The target is a DUF5666 domain-containing protein, possibly just one domain of it. Its site consists of β-strands and adjoining loops, which offer hydrophobic side chains to pack against and backbone groups to hydrogen-bond with.

Target sequence: MASAPKAFYRAALPTALTAVYTVPAAGQAVITNIVATNSATTSASVTVRLGGVPLLANVGIAPHGVLTLDVRQVLNAGDKIEVQGNAAQALTHISGVEVS

The starting design is a helical minibinder of 83 residues: SRRRAFEEFLARVESVLVRDSDGISPSVFRSIARNILALFEAGDFETAERNFEYLLSIGYKVSPETLEEFRREFRRRIREAES

The binder's helix 2 lies along target residues A62 and V66 to L69, helix 3 covers the target from L55 to G60, and the loop between the helices reaches target S43. All structures and binding outcomes here come from computation, not from measurement. Every mutation is in the binder, and each mutant is made from the running best and compared with it.

Q: Binder S31 in helix 2 rests against target T68 and hydrogen-bonds to its backbone, while loop residue D44 bonds to target S43. What do S31→A and D44→R do?

A: The mutant is far less likely to bind, by the model, and has no reliable bound position. Alanine lacks the hydroxyl and arginine reverses a charge, so lost polar contacts are a plausible cause, though either mutation could be responsible.

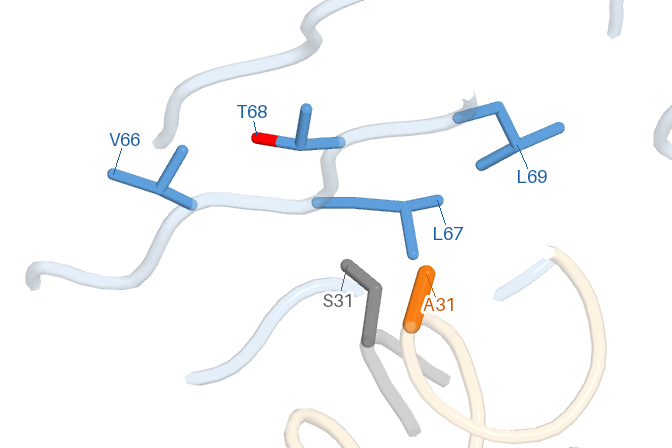
S31→A beside target T68 and L69, with the old side chain gray, the new one orange and target residues blue. Each close-up shows one of several predicted models, with close polar atoms joined by dashes; some don't hold up in repeat predictions, and the text doesn't count them.

Q: Binder N35 in helix 2 bonds to the backbone of target A62 and V66. Y54 in helix 3 bonds to the backbone of target L55 and touches L56 and V59. How do N35→Q and Y54→F fare?

A: They come out ahead in the prediction and give a new running best. Q35 keeps the backbone bonds and adds packing against target I61 and L67. F54 gives up its bond but covers target L56, A57 and V59, while binder S31 stops packing against T68. Broader nonpolar contact may explain the gain.

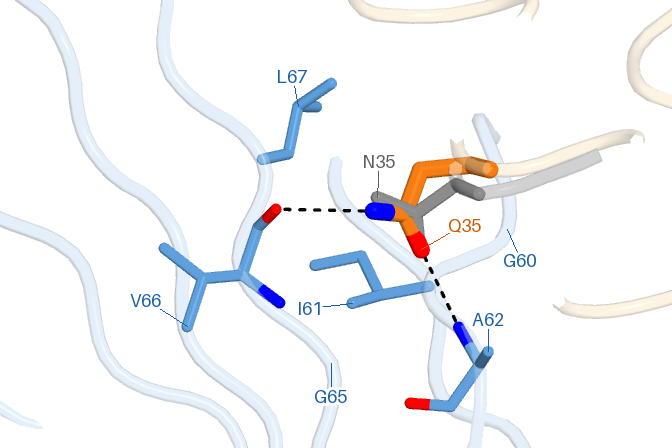
N35→Q among target I61, A62, V66 and L67.

Q: Alongside Q35 and those contacts, binder L39 in helix 2 touches target A62, and N51 in helix 3 lies against target V59 and G60, bonding to the G60 backbone. What about Q35→F, L39→A and N51→D?

A: This mutant falls far behind in the prediction, with no dependable placement. Neither phenylalanine nor aspartate can donate hydrogen bonds as an amide does, and alanine offers less surface, so all three may contribute.

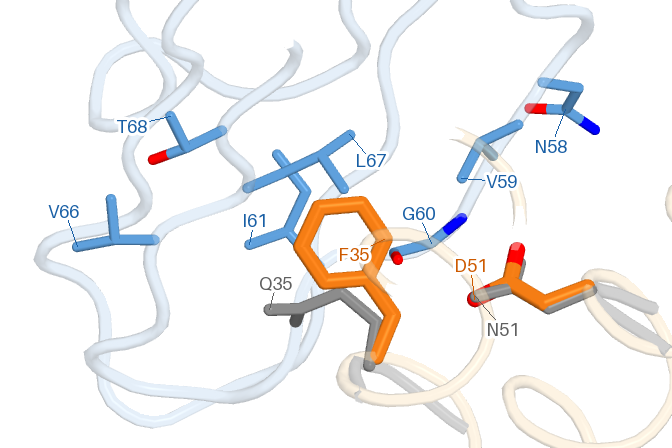
Q35→F and N51→D, overlaid on the earlier design's pose, near target G60, I61 and V66.

Q: In helix 3, binder T47 only grazes target S43 and G60, while N51 holds the G60 backbone. What follows from T47→Q and N51→Q?

A: By the model, binding is much less likely, and no trustworthy complex emerges. Glutamine keeps the amide at 51 but may overshoot its partner, or the larger residue at 47 may crowd the surface.

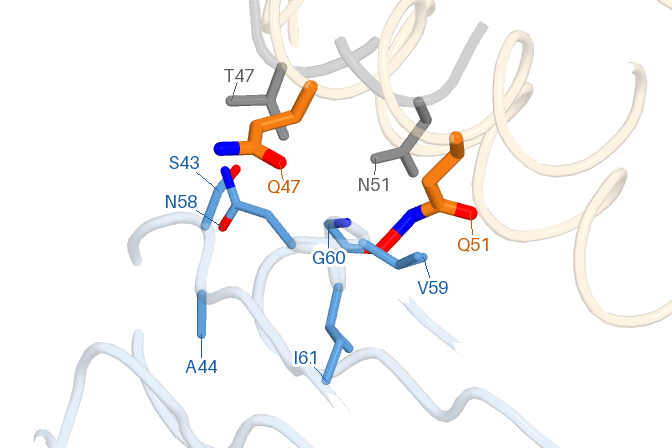
N51→Q and T47→Q near target S43, V59 and G60.

Q: In the running best, I32 of helix 2 sits against target V59. Does trimming one carbon, I32→V, matter?

A: The mutant is more likely to bind, by the model, and becomes the running best. V32 still meets V59, and binder S31 now packs against target L67. The smaller side chain perhaps lets the helix settle more snugly.

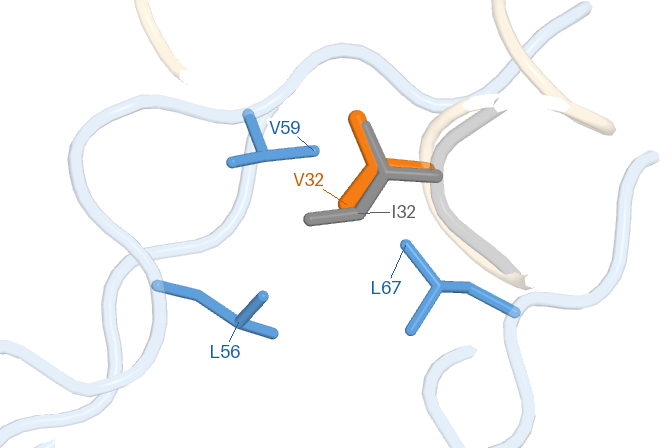
I32→V with target L56, V59 and L67.

Q: Binder F54 covers target L56, A57 and V59. What if F54→Y restores the hydroxyl?

A: Tyrosine comes out behind in the prediction, so F54 stays. The bond to the target L55 backbone returns, but the A57 contact goes. This hydrophobic patch seems to suit a plain ring, perhaps because the bond does not repay the cost of stripping water from the hydroxyl.

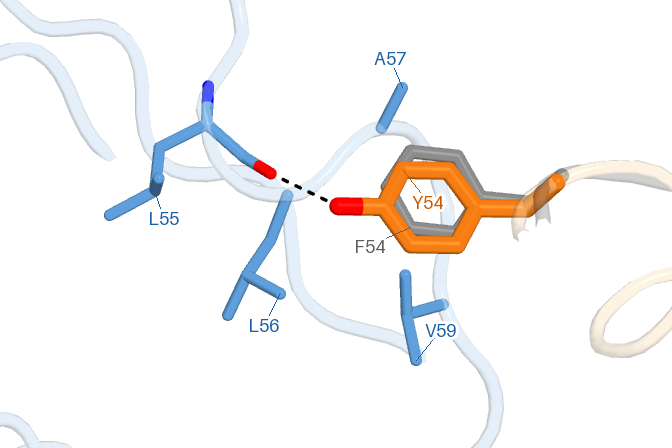
F54→Y beside target L55, L56, A57 and V59.

Q: Binder Q35 bonds to the target backbone at A62 and V66, and N51 does so at G60. Where do Q35→M and N51→S lead?

A: They land far behind in the prediction, without a credible bound arrangement. Methionine has roughly glutamine's length but no amide, and serine is shorter than asparagine, so the backbone bonds probably suffer.

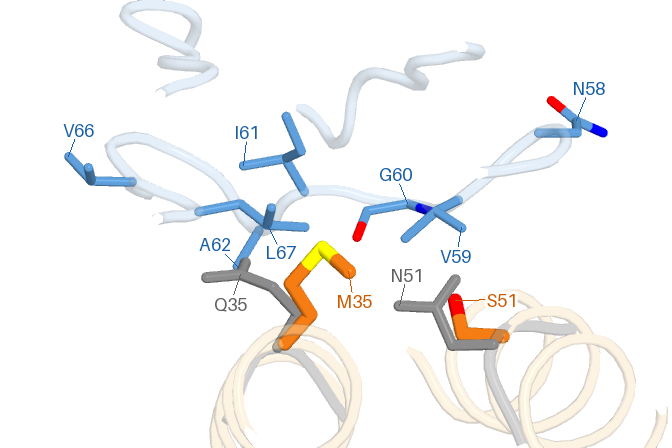
Q35→M and N51→S, superimposed on the earlier design's pose, with target G60, A62 and V66.

Q: Binder A42, late in helix 2, just brushes target P63. What does A42→L do?

A: The mutant is about as likely to bind, by the model, and is not kept. L42 packs against P63, but binder Q35 loses contact with target L67, so the effects may cancel.

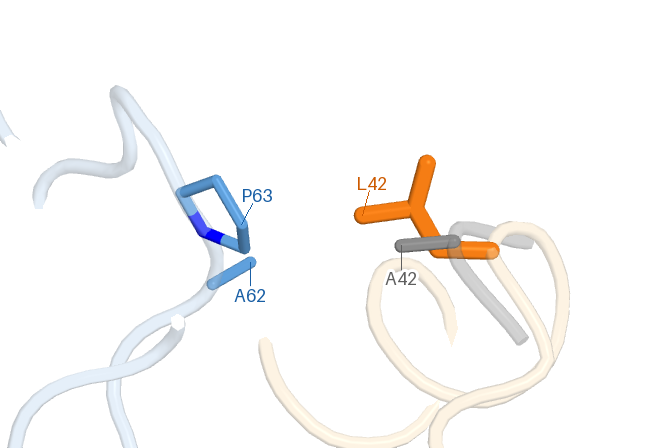
A42→L next to target A62 and P63.

Q: Binder R50 in helix 3 lies against target N58 and bonds to its backbone, while Q35 holds target A62 and V66. How do Q35→F and R50→L turn out?

A: Binding becomes far less likely, by the model, and the binder's position is uncertain. Both new side chains are nonpolar and may leave target backbone groups without partners. Their separate costs are unknown.

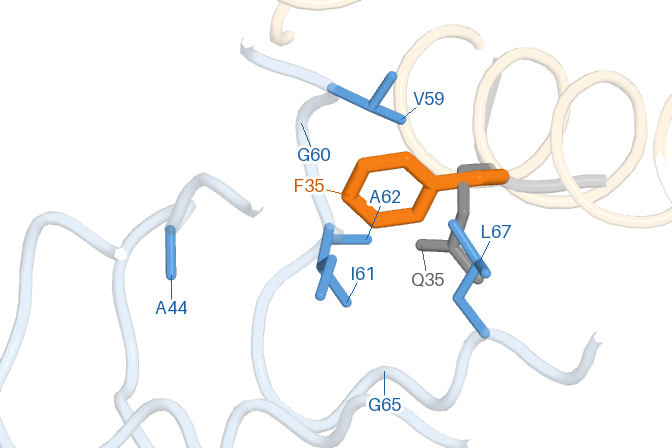
Q35→F, set onto the earlier design's pose, near target I61, A62 and L67.

Q: Binder Q35 also packs against target I61 and L67, whereas E41 in helix 2 and E65 in helix 4 make no lasting target contact. What of Q35→N, E41→I and E65→A?

A: The mutant comes out behind in the prediction. N35 keeps the backbone bonds but not the packing, and binder S31 also loses target L67. Since I41 and A65 stay off the target, the shortening at 35 is the likeliest cause.

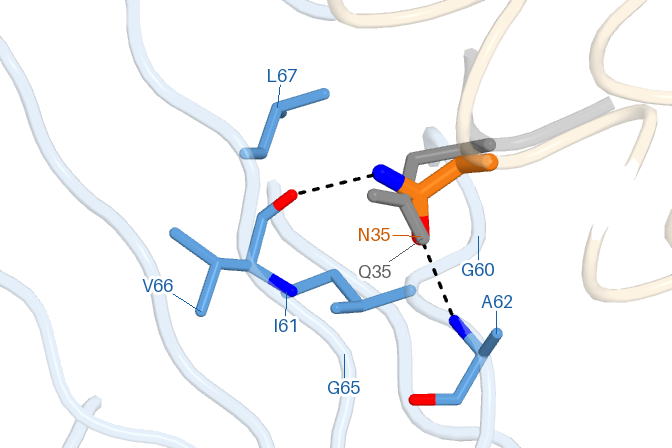
Q35→N among target I61, A62, V66 and L67.

Q: Early in helix 2, binder I24 has no steady partner, S25 skims target D70 and V71, and S27 rests on D70 and bonds to its backbone. What happens with I24→V, S25→I and S27→R?

A: Together they come out ahead in the prediction, and all are carried forward. V24 meets target Q73, I25 has no lasting contact, and R27 keeps the D70 bond without the packing. Farther away, binder T47 settles against target G60. A small shift in seating may be at work, but no single mutation can take the credit.

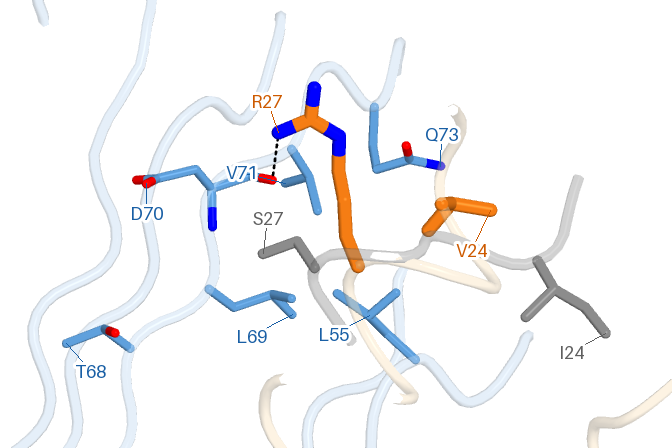
S27→R and I24→V near target D70, V71 and Q73.

Q: Binder Q35 engages target I61, A62, V66 and L67, and F54 covers target L56, A57 and V59. What is the effect of Q35→I and F54→V?

A: The mutant is much less likely to bind, by the model, and cannot be placed with confidence. These short, branched side chains probably lack the reach, and isoleucine has no amide to offer the backbone.

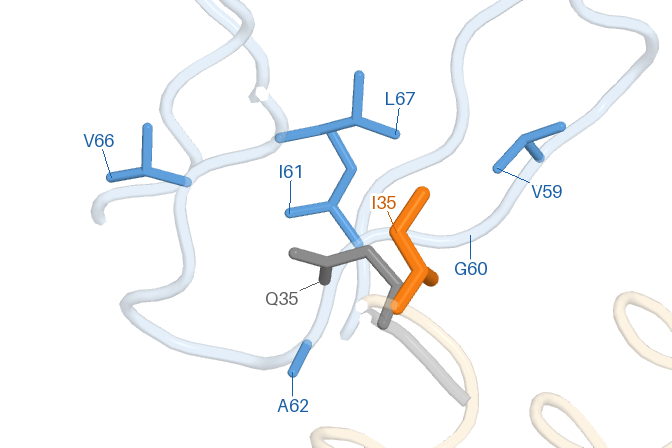
Q35→I, overlaid on the earlier design's pose, beside target I61, A62, V66 and L67.

Q: Binder I58 in helix 3 and E69 in helix 4 have no consistent contact with the target. What do I58→L and E69→R bring?

A: The prediction puts the mutant about level, and the running best stands. Neither new residue engages the target, which probably explains the indifference.

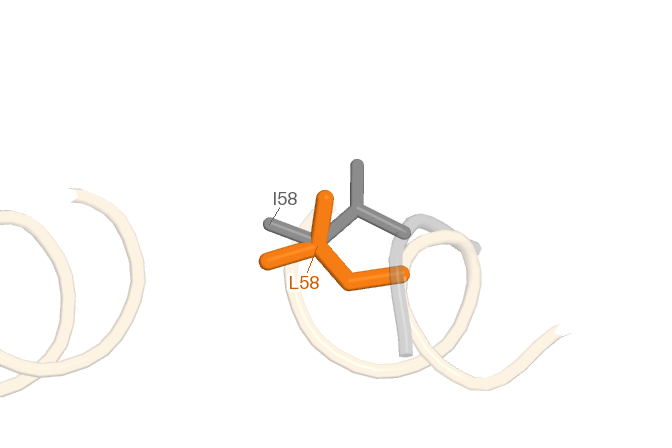
I58→L, with no target residue near enough to draw.

Q: Binder L39 now lies over target G60 and A62, and R50 holds target N58. How do L39→N and R50→H compare?

A: They come out far behind in the prediction. N39 only grazes target G60, I61 and A62, and binder N51 stops packing against V59. Yet H50 keeps the N58 contacts and adds hydrogen bonding there, while binder R34 and T47 gain bonds to the target's T68 backbone and S43, respectively. Extra polar contacts apparently cannot replace lost hydrophobic packing, though histidine may share the blame.

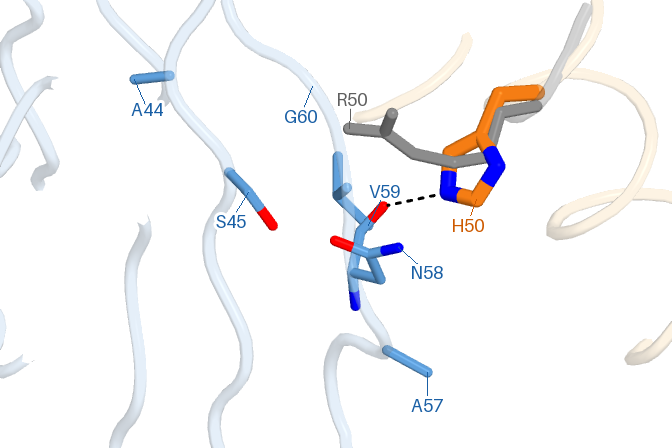
R50→H near target A57, N58 and V59.

Q: With binder R27 bonded to the target D70 backbone and L39 over target G60 and A62, what do R27→S and L39→F change?

A: By the model, the likelihood of binding hardly moves, and neither is kept. S27 retains the bond and packs against target L69 and D70, while F39 spreads over S43, G60, I61 and A62. Losses elsewhere may offset this: binder V24 leaves target Q73, Q35 leaves target L67, and D44 loses its bond to target S43.

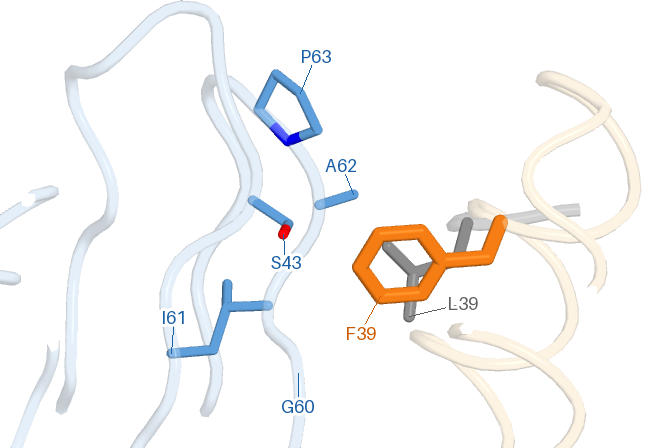
L39→F beside target S43, G60, I61 and A62.

Q: Binder R27 and R50 bond to the target backbone at D70 and N58, respectively, and F54 sits on target L56, A57 and V59. What results from R27→K, R50→T and F54→M?

A: The mutant trails far behind in the prediction. K27 preserves the D70 bond, but T50 scarcely reaches N58, M54 only skims the patch, and binder T47 no longer packs against target G60. The loosened hold of helix 3 is the likely cause.

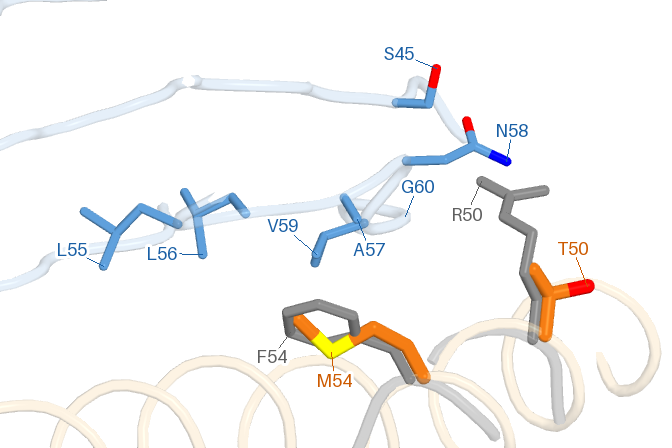
F54→M and R50→T near target L56, A57, N58 and V59.

The best design overall carries I24→V, S25→I, S27→R, I32→V, N35→Q and Y54→F. By the model, it is far more likely to bind than the starting design, and its interface is predicted with confidence.

Final sequence: SRRRAFEEFLARVESVLVRDSDGVIPRVFRSVARQILALFEAGDFETAERNFEFLLSIGYKVSPETLEEFRREFRRRIREAES

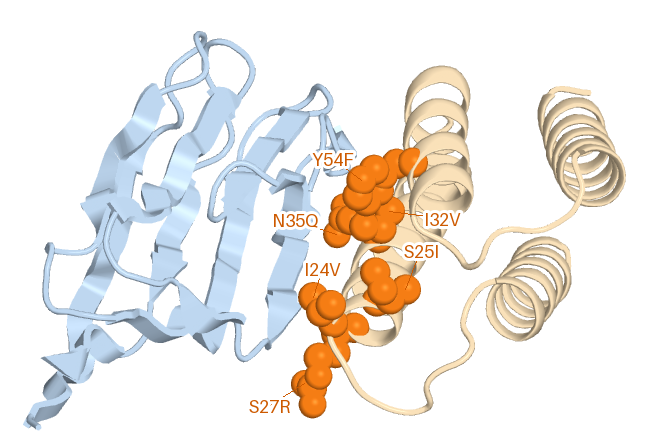
The whole final complex, with the target pale blue, the binder pale orange and side chains that differ from the start as orange spheres.

For this target, the predictions favor polar side chains that reach its backbone, surrounded by well-fitted hydrophobic ones. At the center, they favor glutamine at binder position 35, bonding to target A62 and V66 while packing against I61 and L67, and asparagine at 51, bonding to target G60. Binder R27, S31 and R50 extend the backbone bonding to target D70, T68 and N58, and D44 meets target S43. Position 27 looks adaptable, since serine and lysine make the same bond.

For packing, single mutations support phenylalanine over tyrosine at binder position 54 and valine over isoleucine at 32, both touching target V59. Position 39 appears to want a sizeable hydrophobe, leucine or phenylalanine, and binder V24 and V28 add contact at the other end of helix 2.

The predictions argue against replacing the central amides with nonpolar, acidic or differently sized side chains, shrinking 39, 50 or 54, and disturbing S31 and D44, although these warnings come from mutations made in combination. Extra bulk at 42 and changes away from the interface, at 58 and 69, bring no predicted gain.